Researcher: The target is 2-C-methyl-D-erythritol 2,4-cyclodiphosphate synthase from a Marinimicrobia bacterium: MYRIGQGIDFHQLVENVPLIIGNVTIPFHKGSEGHSDGDVLFHALTDAIFGSIGAGDLGFHFPSTSSKWKDADSTIFLKYAVKMLKDKKYKIVNTDSTIILQKPKISAYIPKIKKKISQITDCNNVSIKSTTTDYLGFVGNSMGICAISNVLICKDS

The starting design is a 69-residue minibinder: QRIVLIAATTEDLPGYRIYRMIFLDRRTGDTFKVRAFVPTSDPNPRAVVRRVVERRRRRHLRWAAEVYQ

Backbone model:
Amino acid sequence: MYRIGQGIDFHQLVENVPLIIGNVTIPFHKGSEGHSDGDVLFHALTDAIFGSIGAGDLGFHFPSTSSKWKDADSTIFLKYAVKMLKDKKYKIVNTDSTIILQKPKISAYIPKIKKKISQITDCNNVSIKSTTTDYLGFVGNSMGICAISNVLICKDS
Amino acid sequence: QRIVLIAATTEDLPGYRIYRMIFLDRRTGDTFKVRAFVPTSDPNPRAVVRRVVERRRRRHLRWAAEVYQ
């Protein structure tokens, strides 16, 4: 038996804040703003895992009204979702993520991001892609960033 | 002063400096972090850091107003 999960996340890009994607800091004049470290990829992947096991979403588990999670490293959220998945006797078969941003180019950072995801999820089948909007809309003018993540899970008999 | 700086460090990277600061809200007892990422070529890094701090401070104060209402 296989189950799928999907997560979608957006963050505003603001001047002179670190851009963190997949726990990797990427040099750029803008970075993501949010209640946590603003890691759009780890948030989307965390939500994908929660969705695959029917456990709600990131906001349910880590409310923005709680001071406990303010400025949290998003690895905390992803590790929590993976632990819940494993406690339910599931394993991750593969992940497939798309990062949607106009700038900067992130292709050079993808191998390191894949490694971090593999270490946290215990899954080597990690696909990460990026795309622009060809200068259209809020992504195209670097006002925001989006990530879409999908996960396939199966029972870890 | 309601919002007080309690810790600050810097880290130098090729082409950039990261400013890491922790502030205390004396009214609520909460802390919040500010991280500013500034190119070393910037002619006025202190002004950049102040702008980043003020943006984060306003966000903290909005959050506190919502949570402690």

How does it sit on the target?

Modeller: It mainly uses strand 3 and helix 1. On the strand, binder F37 pairs backbones with target N16, while binder T31 and K33 make backbone hydrogen bonds to target K70 and D71. On the helix, binder R56 forms a salt bridge with target D71, and binder W63 rests against target H35, S67 and K70. These structures and all the effects on binding are computed predictions, not measurements.

Researcher: What does F23->Y do on binder strand 2?

Modeller: Computed binding stays about level. Neither ring keeps in contact with the target, so the added hydroxyl probably has no partner there. The starting design remains the current lead.

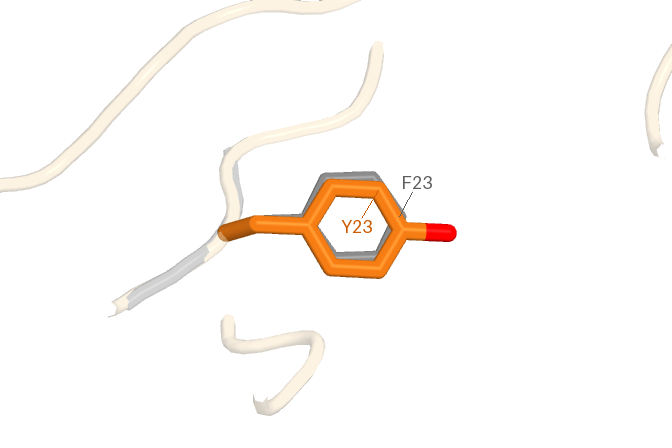
F23->Y, with the old side chain gray and the new one orange; target residues, blue in close-ups, are too distant to appear here. Only one of the repeated predictions is pictured each time, with dashes for its possible hydrogen bonds; only those that persist from model to model count as bonds in the text.

Researcher: And F32->M on strand 3 with R59->H on the helix?

Modeller: There is little change in computed binding, so neither edit is kept. Either residue at binder position 32 only grazes target K70 and D71. Binder R59 lies against target E33 and G34 and hydrogen-bonds to the G34 backbone, whereas histidine just brushes E33, suggesting those contacts are dispensable.

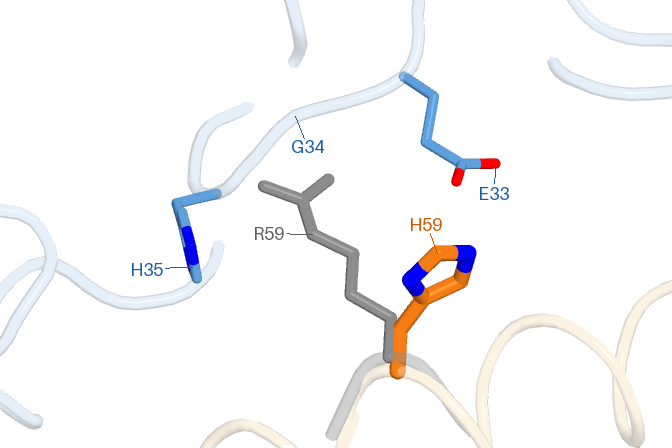
R59->H beside target E33, G34 and H35.

Researcher: What about R59->K alone?

Modeller: Computed binding again holds roughly steady, and the current lead stands. Lysine keeps the hydrogen bond to target G34 but gives up arginine's packing. As in the previous variant, binder R56 comes near target K70, another positive charge.

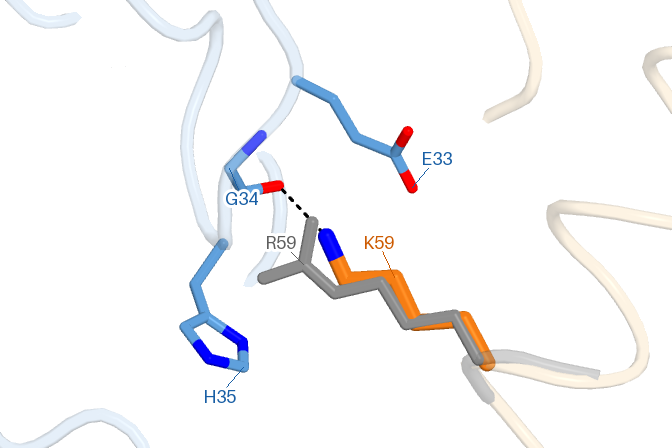
R59->K with target E33, G34 and H35.

Researcher: How does F32->H fare with R55->V on the helix?

Modeller: Computed binding goes down. Binder R55 originally leans on target V14, and a short, branched valine may not reach it. The variant cannot be placed reliably, however, so its contacts are unknown and either edit could be responsible.

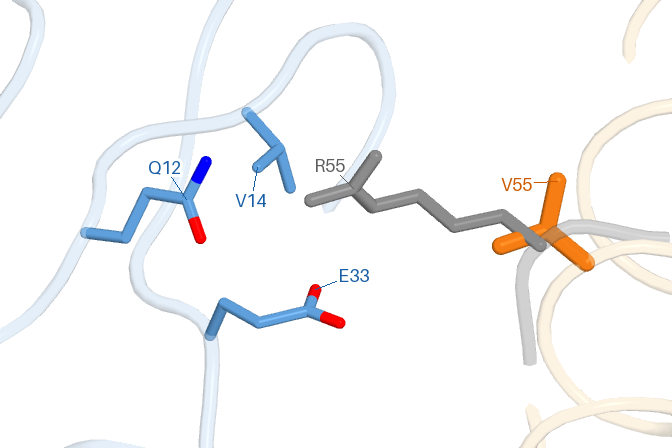
R55->V near target Q12, V14 and E33.

Researcher: What happens with F37->H and V38->L, both on strand 3?

Modeller: They send computed binding far down, leaving no dependable binding arrangement. In the current lead, binder F37 covers target V17, P18 and P27, while binder V38 only skims target N16. A more polar histidine plausibly suits that nonpolar patch poorly, though the leucine may contribute.

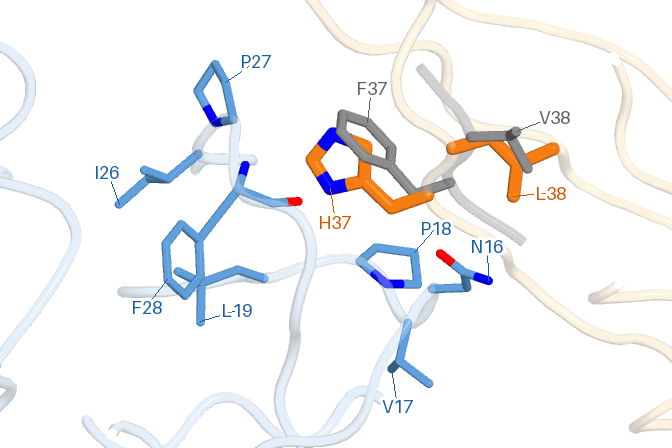
F37->H and V38->L among target residues including N16, V17, P18 and P27.

Researcher: And R35->E on strand 3 with R55->L?

Modeller: Computed binding goes down sharply, and the variant's position is uncertain. The original arginines touch target P18 and V14, respectively. Removing both positive charges and adding a negative one may be unfavorable near acidic target E33 and D37.

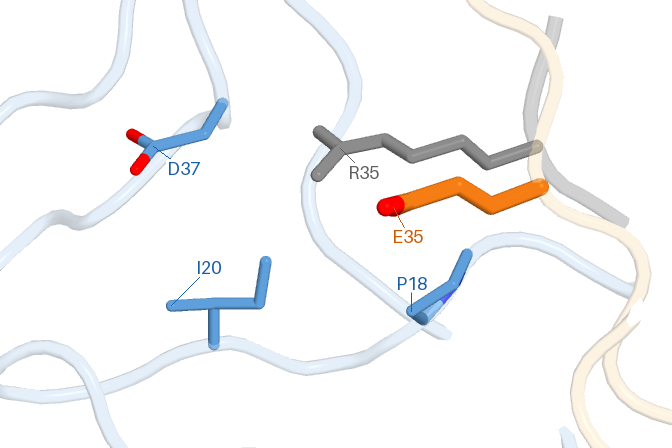
R35->E with target P18, I20 and D37.

Researcher: What about R59->M and E66->R, both on the helix?

Modeller: Computed binding goes up, and this variant becomes the current lead. Binder M59 rests against target E33 without the old hydrogen bond to G34. Binder R66 lightly touches target H35, S64 and T65, where glutamate has no lasting contact. Methionine's flexible nonpolar chain or the charge reversal could help, but their effects cannot be separated.

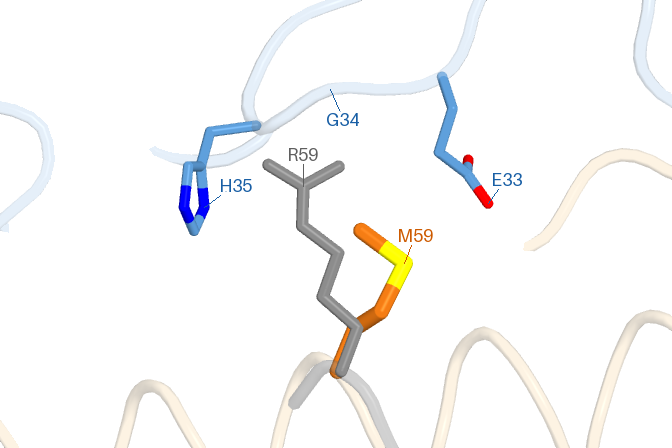
R59->M alongside target E33, G34 and H35.

Researcher: With those carried forward, what do D30->I and F37->R do on strand 3?

Modeller: Computed binding drops a long way, with no trustworthy placement. Binder D30 scarcely reaches target S67 in the current lead, but binder F37 meets target N16, V17, P18, T25 and P27. Putting a charge against that largely nonpolar surface is a likely cost, although it is not isolated here.

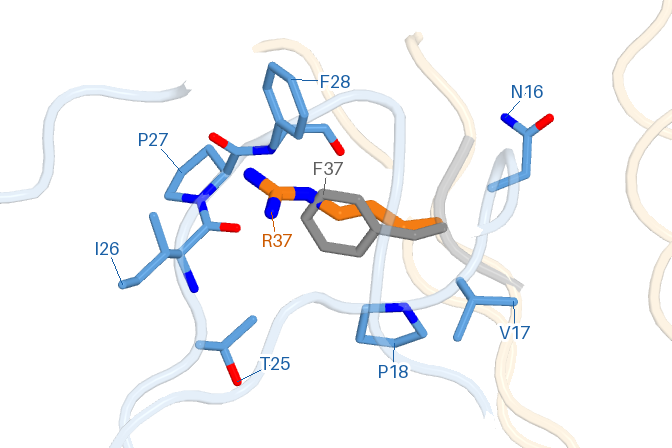
F37->R, overlaid on the earlier design's pose, near target N16, V17, P18 and P27.

Researcher: What does R55->F do by itself?

Modeller: It brings computed binding down. Phenylalanine still touches target V14 but cannot make the salt bridge that binder R55 now has with target E33. Binder R35 switches from target D37 to form a salt bridge with E33, and binder M59 shifts from target E33 to G34. That rearrangement apparently fails to compensate.

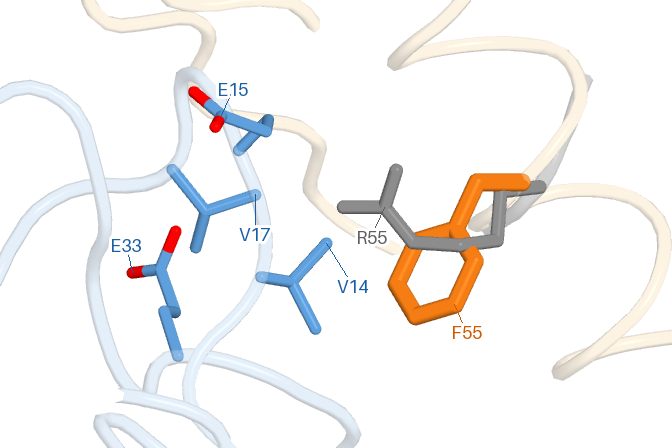
R55->F with target V14, E15, V17 and E33.

Researcher: How about Y16->D on strand 2 and Y68->R on the helix?

Modeller: Computed binding goes down steeply, and the new contacts cannot be assigned. Binder Y16 lies against target P27 and F28 in the current lead, while binder Y68 has no persistent partner. Trading the ring at position 16 for a small, charged group seems the likelier cause.

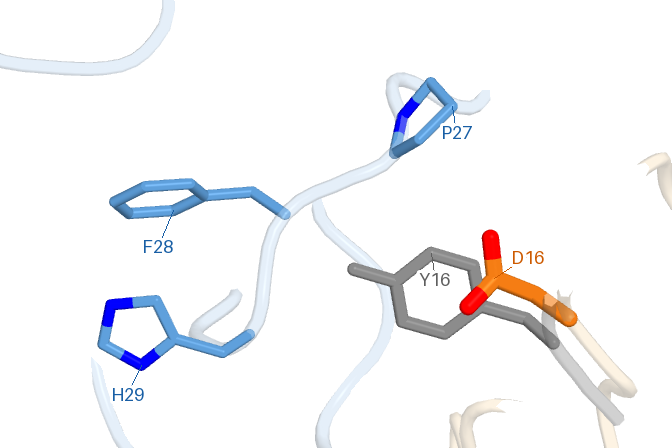
Y16->D facing target P27, F28 and H29.

Researcher: And K33->R on strand 3 with W63->F on the helix?

Modeller: This pair lowers computed binding. Binder R33 preserves lysine's contacts with target D71. Binder F63 keeps target S67 and K70 and adds H35 and T65, but lacks the ring NH that lets tryptophan hydrogen-bond to the target S64 backbone. Binder V67 also loses touch with target T65. Those losses may explain the decline, though neither edit appears alone.

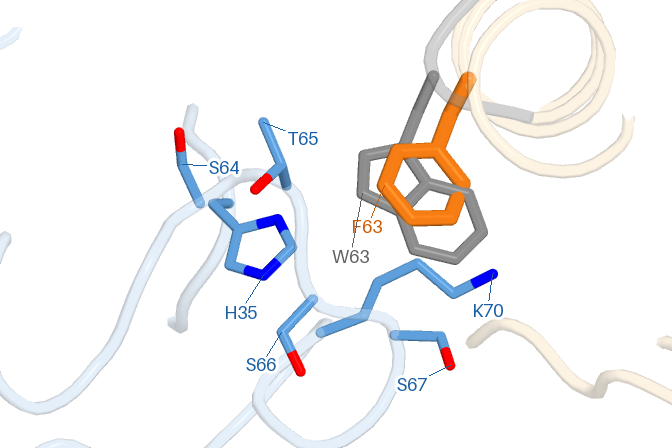
W63->F amid target H35, S64, T65, S67 and K70.

Researcher: What comes of D30->G with M59->P?

Modeller: Computed binding falls heavily, and no clear pose emerges. In the current lead, binder M59 meets target E33 and binder D30 grazes target S67. Since position 59 accepts several other side chains, proline may be disrupting the helix backbone. Glycine could also loosen the strand.

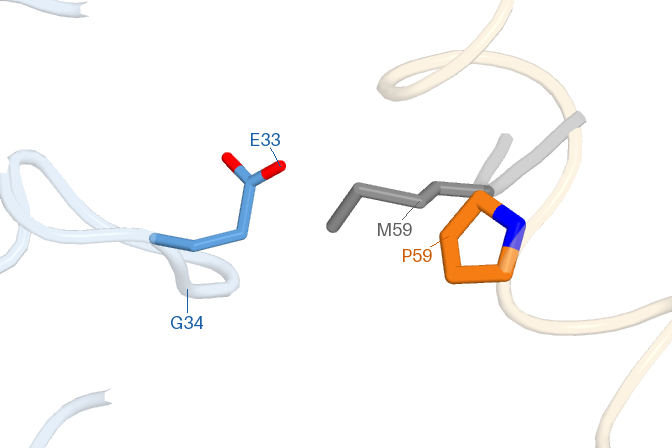
M59->P, superimposed on the earlier design's pose, beside target E33 and G34.

Researcher: What about R55->L with V67->H on the helix?

Modeller: Computed binding goes far down, without a reliable model of the complex. Leucine cannot reproduce binder R55's salt bridge to target E33, and histidine may fit poorly where binder V67 meets target T65. Either could matter, but every variant replacing R55 fares worse.

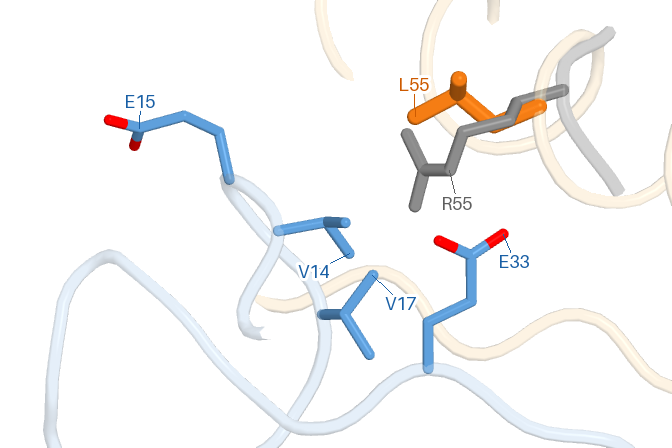
R55->L near target V14, E15, V17 and E33.

Researcher: What does I18->L do on strand 2?

Modeller: It takes computed binding up, and the edit joins the current lead. Isoleucine has no stable contact, whereas leucine reaches target P18, and binder Y16 gains contact with target H29. Moving the side chain's branch farther from the backbone probably improves the nonpolar fit.

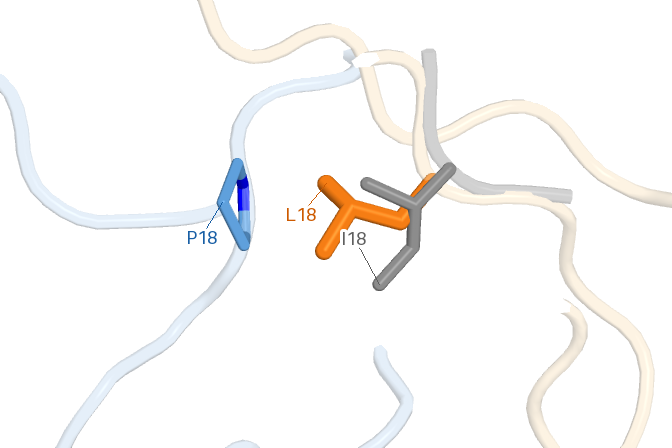
I18->L next to target P18.

Researcher: And P39->D on strand 3?

Modeller: Computed binding goes down, so proline stays. Its faint contact with target N16 disappears with aspartate, which hardly explains the result. Proline's rigidity may help shape the neighboring backbone.

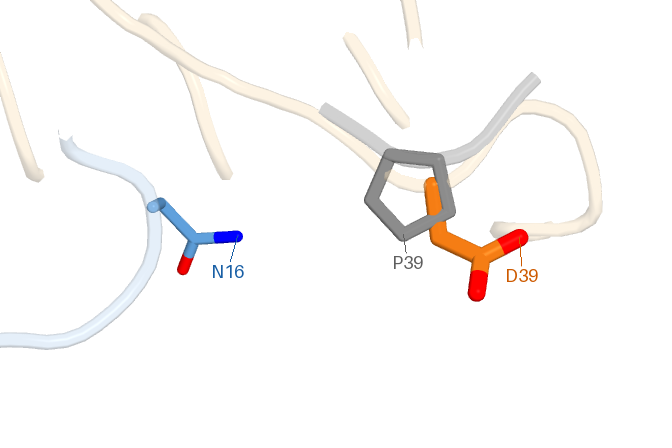
P39->D near target N16.

Researcher: How does F37->M fare with A64->V on the helix?

Modeller: Computed binding goes up, and both edits enter the current lead. Binder M37 retains the backbone hydrogen bonds to target N16 and still lies against N16 and P18, while giving up V17, T25 and P27. Neither residue at binder position 64 steadily touches the target. The contacts do not explain the gain, and neither edit can take sole credit.

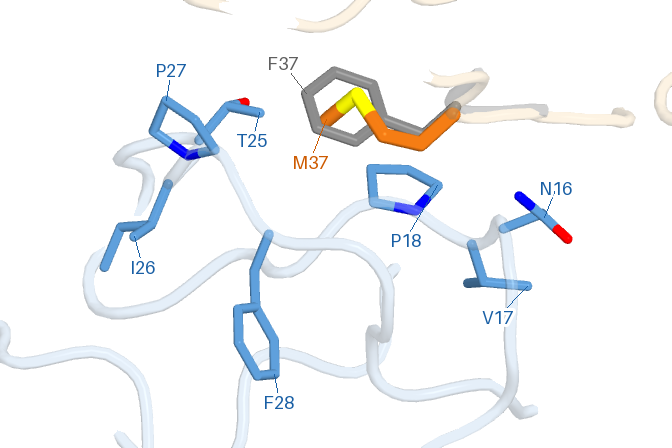
F37->M with target residues including N16, V17, P18, T25 and P27.

Researcher: Which design is best overall?

Modeller: The one carrying I18->L, F37->M, R59->M, A64->V and E66->R, with computed binding far above the start: QRIVLIAATTEDLPGYRLYRMIFLDRRTGDTFKVRAMVPTSDPNPRAVVRRVVERRRRMHLRWVARVYQ

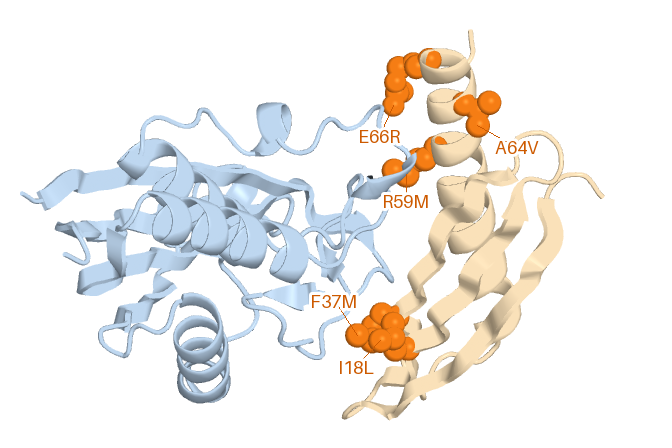
The whole final complex, with the target pale blue, the binder pale orange and side chains that differ from the start as orange spheres.

Researcher: What does this target want from a binder?

Modeller: The predictions favor a strand making backbone hydrogen bonds from binder positions 31, 33 and 37 to target K70, D71 and N16. Around target P18 and P27, they favor largely nonpolar binder side chains: leucine at 18, methionine or phenylalanine at 37, and a tyrosine ring at 16. On the helix, they favor arginines at 55 and 56 facing acidic target E33 and D71, and tryptophan at 63 donating a hydrogen bond to target S64. Binder H60 and V67 add contacts with target K70 and T65, while position 59 is fairly tolerant.

The predictions argue against replacing binder R55 with a nonpolar residue or P39 with aspartate. Less certainly, because the evidence comes from paired edits, they also discourage acidic residues at 16 or 35, histidine or arginine at 37, phenylalanine at 63 and proline at 59.